# Tuning a nanobody against a Rikenella lipocalin

The target is a lipocalin family protein from an uncultured Rikenella sp.

Target sequence: MTWEVYKTYYADEEGSEWDDEYGVAAGCQSFLIITANGTGAMEDIDEGNKHTTSFTYEIESGYVTITDSYGDTERWTVKSLTDKGLVLESICGNETLAIYYKRIK

Starting nanobody, numbered sequentially along the chain: QVKLEESGGGLVQAGRSLRLSCAASEHTHSIISLGWFRQAPGKERESVAVIRTRSGRTSYADSVKGRFTISRDNAKKTLYLQMNSLKPEDTAVYYCAALYLFKTRYSSWGQGTQVTVSS

Predicted structure:
Amino acid sequence: MTWEVYKTYYADEEGSEWDDEYGVAAGCQSFLIITANGTGAMEDIDEGNKHTTSFTYEIESGYVTITDSYGDTERWTVKSLTDKGLVLESICGNETLAIYYKRIK
Amino acid sequence: QVKLEESGGGLVQAGRSLRLSCAASEHTHSIISLGWFRQAPGKERESVAVIRTRSGRTSYADSVKGRFTISRDNAKKTLYLQMNSLKPEDTAVYYCAALYLFKTRYSSWGQGTQVTVSS
Repeated sequence: MTWEVYKTYYADEEGSEWDDEYGVAAGCQSFLIITANGTGAMEDIDEGNKHTTSFTYEIESGYVTITDSYGDTERWTVKSLTDKGLVLESICGNETLAIYYKRIK
Repeated sequence: QVKLEESGGGLVQAGRSLRLSCAASEHTHSIISLGWFRQAPGKERESVAVIRTRSGRTSYADSVKGRFTISRDNAKKTLYLQMNSLKPEDTAVYYCAALYLFKTRYSSWGQGTQVTVSS
């Protein structure tokens, strides 16, 4: 399965909120590629230059834990998952970050 | 990975100003935030100021609001921290770091630059 970022959402503890747009029209693309057997890749395209980072993942009820090639882990709340959309959410410092994906494959 | 290098630290008297610089080796859309952090002896590293790279939105620790200003020069690929009205409690090693898309923790930490504020 392949997911493309179409926006990120950000909220601080003081209630300030904002979005950043992603995609061809915004001049940057980012993809989440999920394969069988607990492996995947993150792929960014910046002015035709492709950067790919491999990871492993483990799914538990309501969460996905991603482990990068250096062994660092990131735990994401699965805020929403449908046939066409995925929303991952986490805490970064005192702020909430959400990544909004659309399915493209 | 971006390489970040801090500069501009030094010894300064309380009430004076200092500007820190953080040079980035490259510009990439996968960096969603850049920030200044500090660590005083015997304390944990704390966030000082952050800027969102796409929107330009900024956030500050309460202890520095109104005194410190984070800014960015895209043409020079440089992040700044203007520190005014410095106090002895601002004494620390100052670091810059990046937050990448798909990450929940800052990384690409620089080597740090010492700021010492004397009475």

All structures and binding effects described here are computed, not measured.

## K103N

What happens when the binder's K103, in CDR3, becomes asparagine? Predicted affinity falls. The lysine forms a salt bridge with the target's D68 and rests against E74, whereas the mutant has no reliable modelled pose. A short, neutral amide probably cannot replace a long, positive side chain beside these acidic residues. The starting design remains the current lead.

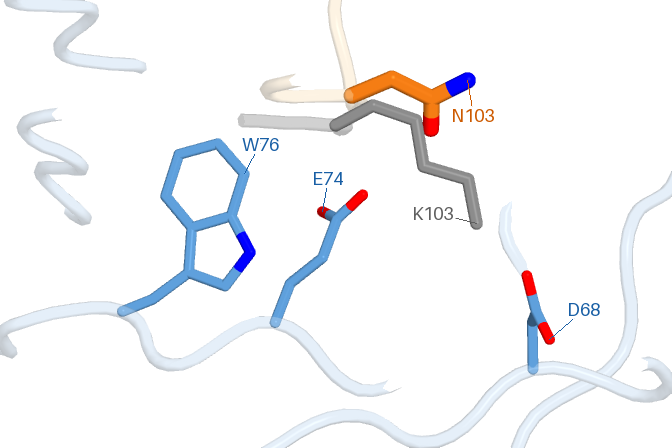
K103N near the target's D68, E74 and W76, with the old side chain in gray, the new one in orange and target residues in blue. Here and below, any dashes link polar atoms that lie close in one sampled model; the text goes by what most predictions agree on, which may be fewer bonds.

## R52S

How does serine compare with arginine at binder position 52, in CDR2? The mutation is computed to be about neutral. R52 lies against the target's Y10 and W18 and pairs with E95. Serine keeps only the W18 contact but adds a hydrogen bond to D20, while the binder's S55 and S59 gain hydrogen bonds to D20 and S16, respectively. In CDR3, L99 and Y106 lose touch with the target's C92. Gains and losses appear to cancel, and the mutation is not kept.

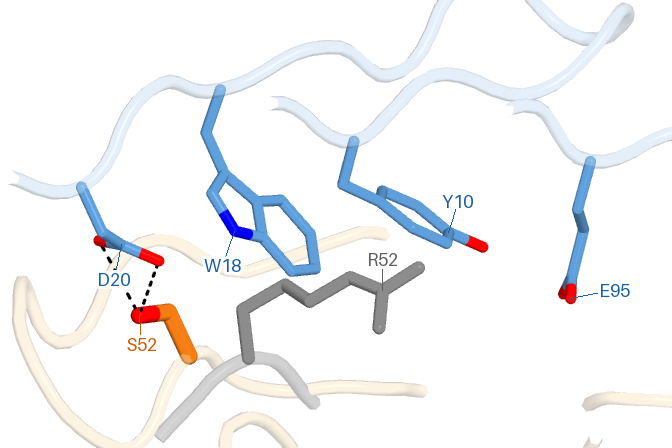
R52S with the target's Y10, W18, D20 and E95.

## R54H and S55Y

What do rings at neighboring CDR2 positions do? Together, R54H and S55Y are expected to hurt. The binder's R54 packs against the target's D20 and hydrogen-bonds to the backbone of E21, while S55 only grazes W18 and D20. The mutant cannot be placed with confidence. Histidine may lack the reach of arginine, or tyrosine may crowd the site. Neither is kept.

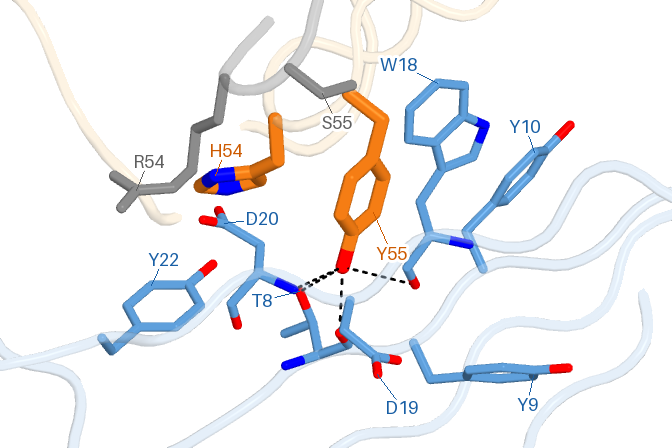
R54H and S55Y near the target's Y10, W18, D20 and Y22.

## R52F and R54F

Can phenylalanine stand in for the arginines at binder positions 52 and 54? The pair is computed to be unfavorable, and no dependable pose emerges. Aromatic rings might seem suited to the target's Y10 and W18, but they can supply neither R52's salt bridge to E95 nor R54's hydrogen bond to the E21 backbone. This part of CDR2 seems to need some polar character, so the current lead stands.

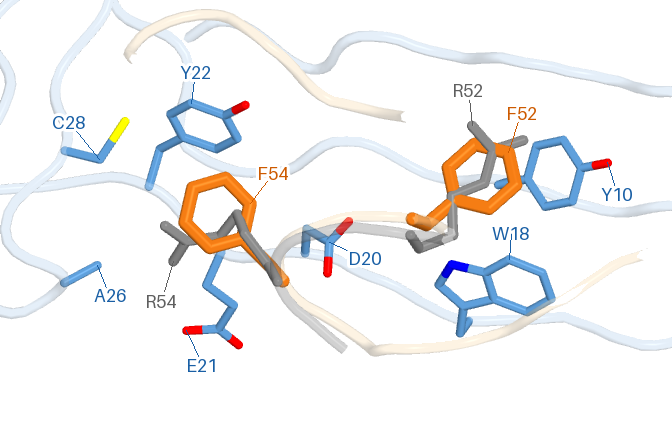
R52F and R54F near the target's Y10, W18, D20, E21 and Y22.

## L99V and Y106M

What follows from changing CDR3's L99 to valine and Y106 to methionine? Predicted affinity falls sharply. Both original side chains lean on the target's C92, and the mutant has no trustworthy binding arrangement. The replacements are hydrophobic but smaller, so they may fit less snugly or support the loop differently. Both are dropped.

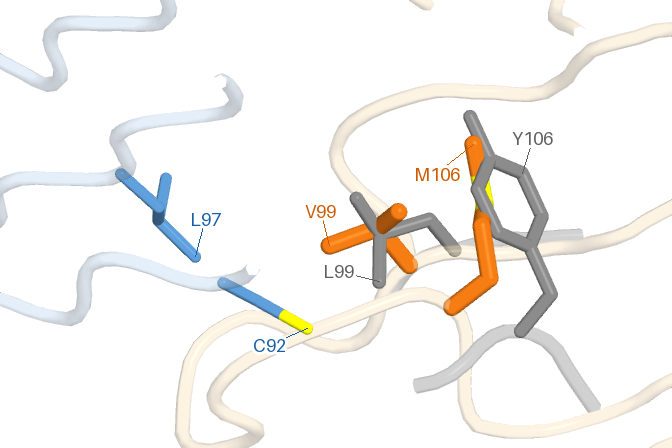
L99V and Y106M beside the target's C92 and L97.

## I32V and R52I

How does the binder fare with I32V in CDR1 and R52I in CDR2? This mutant is expected to hurt binding badly. In the current lead, I32 touches the target's L97, and R52 meets Y10, W18 and E95. Valine shortens the first side chain, and isoleucine removes all polar bonding from the second. With the mutant's pose uncertain, the blame cannot be divided, and neither goes forward.

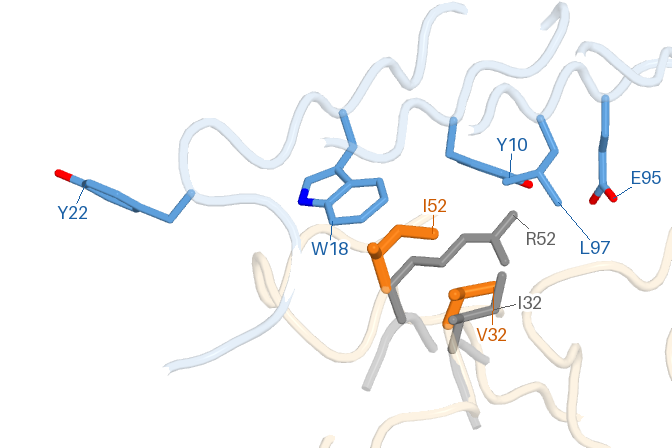
I32V and R52I near the target's Y10, W18, E95 and L97.

## L99M

What about methionine alone at binder position 99? The mutation is computed to be unfavorable. Leucine sits against the target's C92, but the methionine version finds no convincing pose. Since both residues are hydrophobic and similar in size, leucine's particular branched shape may matter, which would also fit the earlier valine mutant. L99 stays.

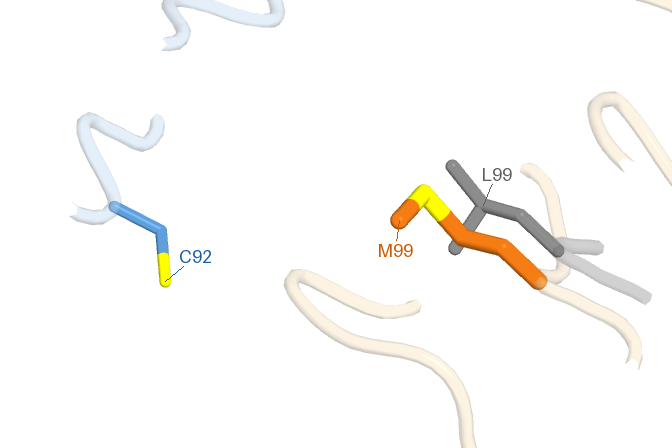
L99M beside the target's C92.

## R57I and F102L

What is the effect of R57I in CDR2 together with F102L in CDR3? Predicted affinity rises. Isoleucine keeps the arginine's contact with the target's W18. Where F102 packs against M42, leucine also reaches I66 and I99, and its backbone hydrogen-bonds to W76. A flexible aliphatic side chain may settle into this hydrophobic patch more easily than a flat ring, though neither mutation is tested alone.

Elsewhere, the binder's R54 gains a hydrogen bond to the A26 backbone, S55 gains one to D20, and L101 trades Y22 for M42. The binder's H29 leaves C28, and its K65 loses a salt bridge to E14. This mutant becomes the current lead.

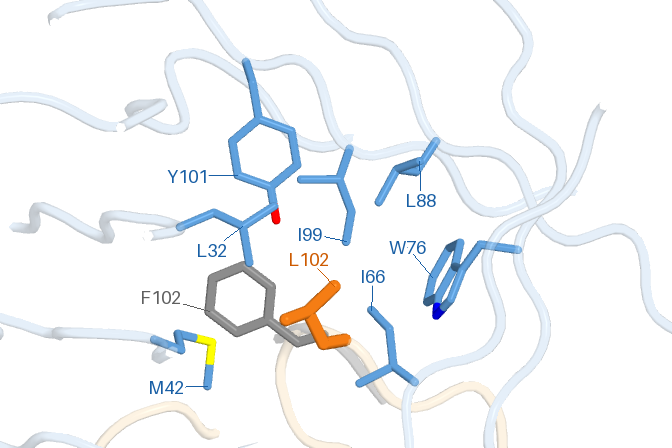
F102L among target residues including M42, I66, W76 and I99.

## R54Q and L102I

How do glutamine at binder position 54 and isoleucine at 102 compare with the current lead? They are expected to hurt. Glutamine still lies along the target's D20, Y22 and C28, but lacks arginine's hydrogen bonds to the E21 and A26 backbones. Isoleucine retains M42 and I66 while losing I99 and the backbone bond to W76. The pose shifts, and new contacts from the binder's R52 to D20 and L101 to V5 apparently do not compensate. The pair is discarded.

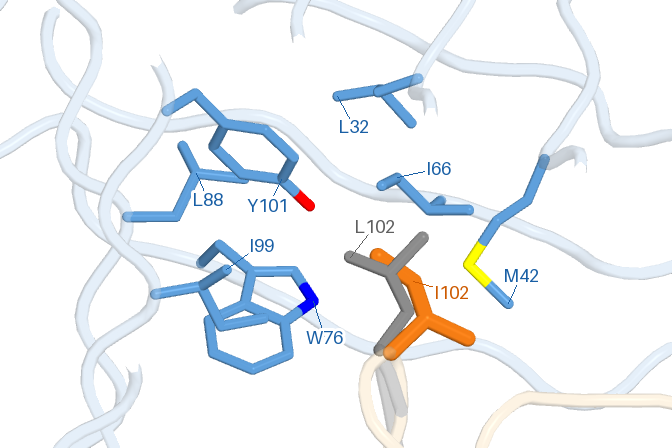
L102I among target residues including M42, I66, W76 and I99.

## H27N and T104Y

What results from H27N in CDR1 combined with T104Y in CDR3? The combination is computed to be strongly unfavorable, leaving no credible pose. The binder's H27 only brushes the target's D46 and N49. T104, however, hydrogen-bonds to E74 through both backbone and side chain and nestles against W76 and S90. A bulky tyrosine in that close fit is the likelier cause, although it is not isolated. Neither is retained.

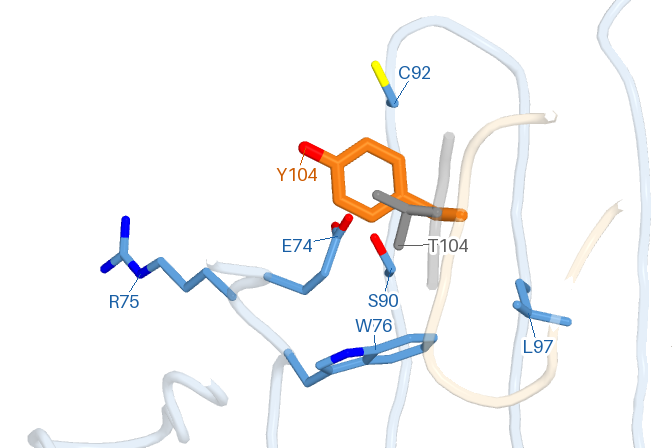
T104Y near the target's E74, W76, S90 and C92.

## R52I and R54E

What if the binder's R52 becomes isoleucine and R54 becomes glutamate? Predicted affinity drops steeply. In the current lead, R52 forms a salt bridge with the target's D20, and R54 donates hydrogen bonds to the backbone at E21 and A26. The mutant's placement is unresolved, but it removes positive charge and adds negative charge near an acidic surface, so repulsion is plausible. The current lead is unchanged.

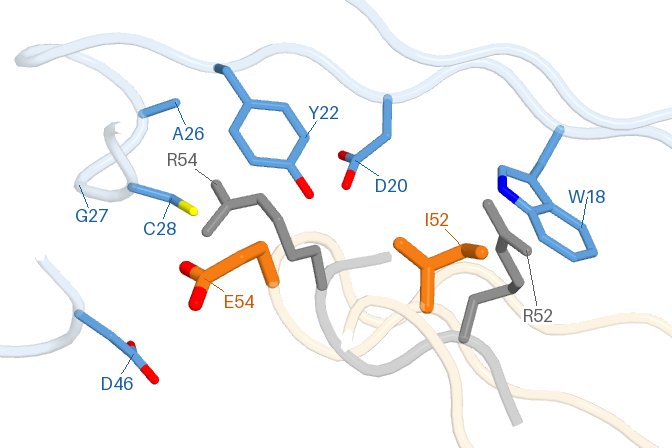
R52I and R54E near the target's W18, D20, Y22 and A26.

## L101T and T104K

How does CDR3 respond to L101T and T104K? These mutations are expected to hurt severely, and the model settles on no firm pose. The binder's L101 covers the target's M42 and I99, a job for which threonine is small and polar. Lysine at 104 could in principle pair with E74, but, like tyrosine, it may be too large for the space by W76 and S90. Both are set aside.

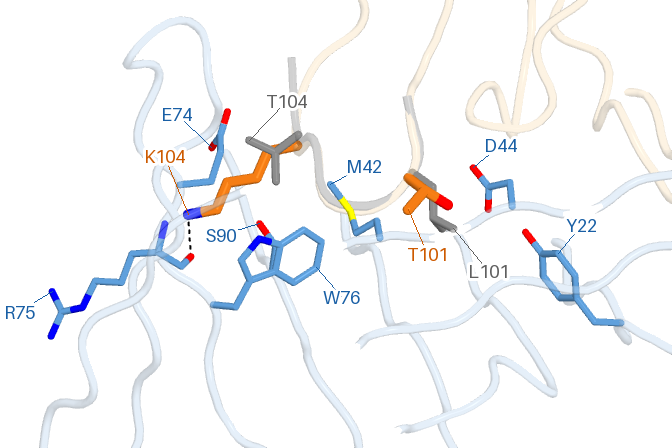
L101T and T104K near the target's M42, E74, W76 and S90.

## Y106F

Does it matter whether binder position 106 carries a hydroxyl? With Y106F, predicted affinity is essentially unchanged. In this background, neither tyrosine nor phenylalanine holds a lasting contact with the target, so the hydroxyl seems to contribute little. The current lead keeps tyrosine.

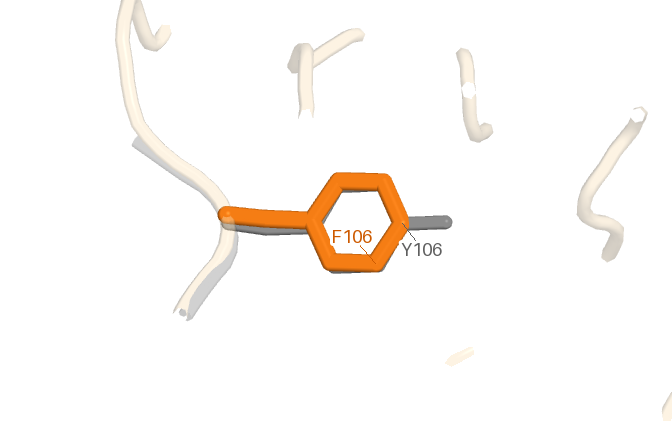
Y106F, with no target residue close enough to be drawn.

## R52S revisited

What does R52S do now that the binder carries I57 and L102? This time it is computed to be favorable. Serine replaces the salt bridge to the target's D20 with a hydrogen bond and packs against W18. The binder's L99 also gains contact with L97, and T104 with E74. The loss of C92 contacts seen earlier does not recur, which may explain the difference: a mutation's value depends on its background. S52 joins the current lead.

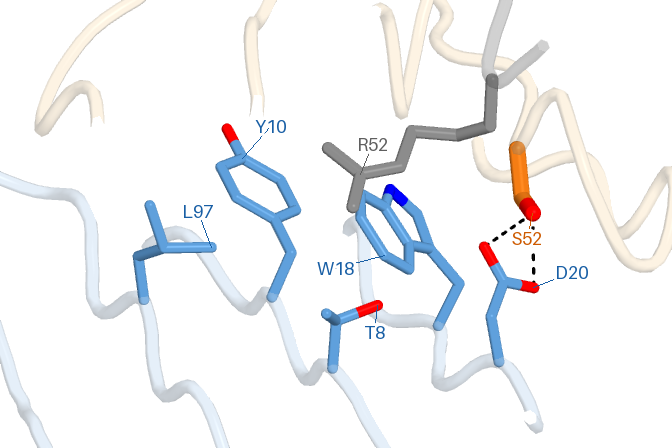
R52S near the target's Y10, W18, D20 and L97.

## S33A and V50L

What comes of S33A in CDR1 and V50L in CDR2? The pair is expected to help. Each position keeps its target partners: W18 for 33, and Y10 and W18 for 50. Removing a hydroxyl and enlarging a hydrophobic side chain may suit these aromatic rings, and the binder's R54 gains a hydrogen bond to the target's S30. The contacts do not reveal which mutation matters more. Both are carried forward.

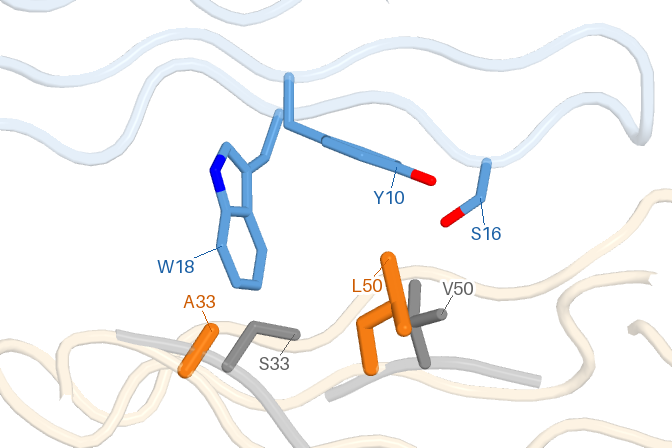
S33A and V50L beside the target's Y10, S16 and W18.

## S52R and I57R

What happens if binder positions 52 and 57 both return to arginine? Predicted affinity falls a long way. R52 gains a salt bridge to the target's D20 and touches Y10, but gives up W18. R57 keeps W18 but loses isoleucine's packing on D20. The pose moves: despite some new packing by R54 and L102, the binder's A33 leaves W18 and its S30 loses a backbone hydrogen bond to D44. Long side chains may crowd this face, outweighing the attraction between charges. S52 and I57 remain.

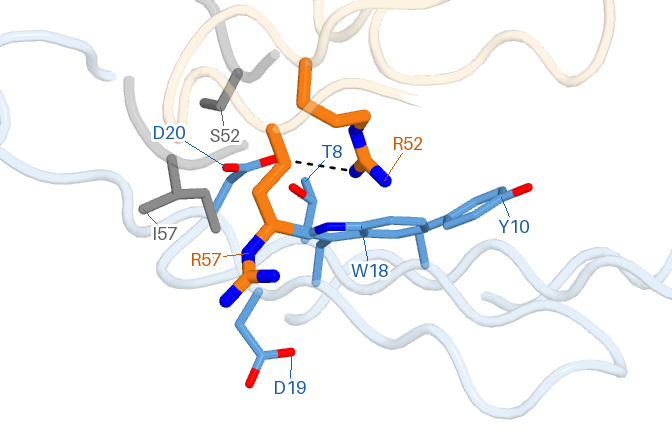
S52R and I57R near the target's Y10, W18 and D20.

## H27P and I32L

How do H27P and I32L, both in CDR1, affect the design? Together they are computed to be favorable. Position 27 makes no persistent target contact with either residue, though proline could stiffen the loop. I32 only skims the target's T8 and Y22, whereas leucine packs against both, perhaps because it branches farther from the backbone. The binder's S30 gains packing on D44, while L101 loses V5. The individual contributions are unknown, and this mutant becomes the current lead.

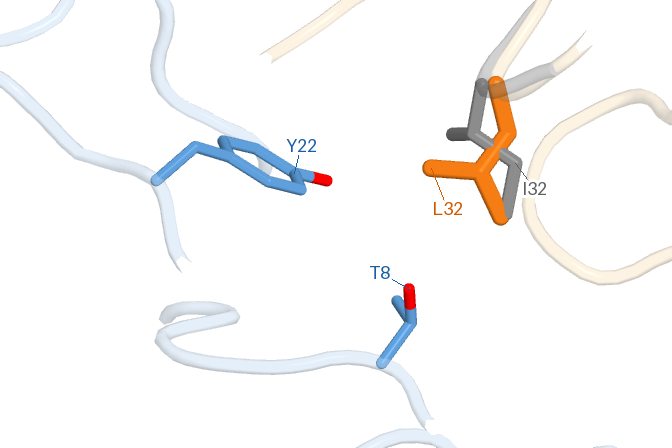
I32L beside the target's T8 and Y22.

## The resulting design

The best design overall carries H27P, I32L, S33A, V50L, R52S, R57I and F102L. Its predicted affinity is far above that of the start, and its interface is modelled with confidence.

Final sequence: QVKLEESGGGLVQAGRSLRLSCAASEPTHSILALGWFRQAPGKERESVALISTRSGITSYADSVKGRFTISRDNAKKTLYLQMNSLKPEDTAVYYCAALYLLKTRYSSWGQGTQVTVSS

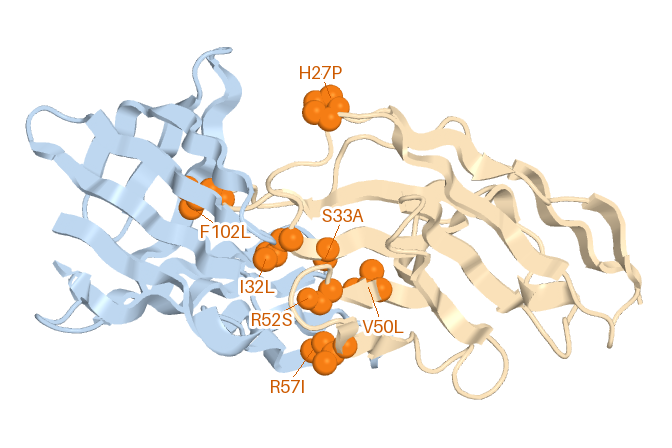
The whole final complex, with the target in pale blue, the binder in pale orange and side chains that differ from the start as orange spheres.

## What this target wants from a binder

Around the target's Y10 and W18, the predictions favor compact nonpolar side chains, here A33, L50 and I57, with the binder's L32 against nearby T8 and Y22. Small hydrogen-bonding residues suit the adjoining polar sites: the binder's S52 and S55 meet D20, and S59 meets S16. Arginine is preferred at 54, where it finally packs on Y22 and C28, hydrogen-bonds to the target's S30 and pairs with D44. Every mutant replacing it is predicted to be weaker, though each also carries another mutation.

In CDR3, the predictions favor leucines at 99, 101 and 102, facing the target's L97, M42 and I66. They also favor a positive K103 for D68 and E74, and a small, polar T104 that bonds to E74 beside W76 and S90.

The models argue against removing the charge at binder position 103, enlarging 104, reshaping 99, putting large hydrophobic residues at 52, or restoring arginine at both 52 and 57. Although the target is acidic, positive charge is expected to help only where the side chain also fits.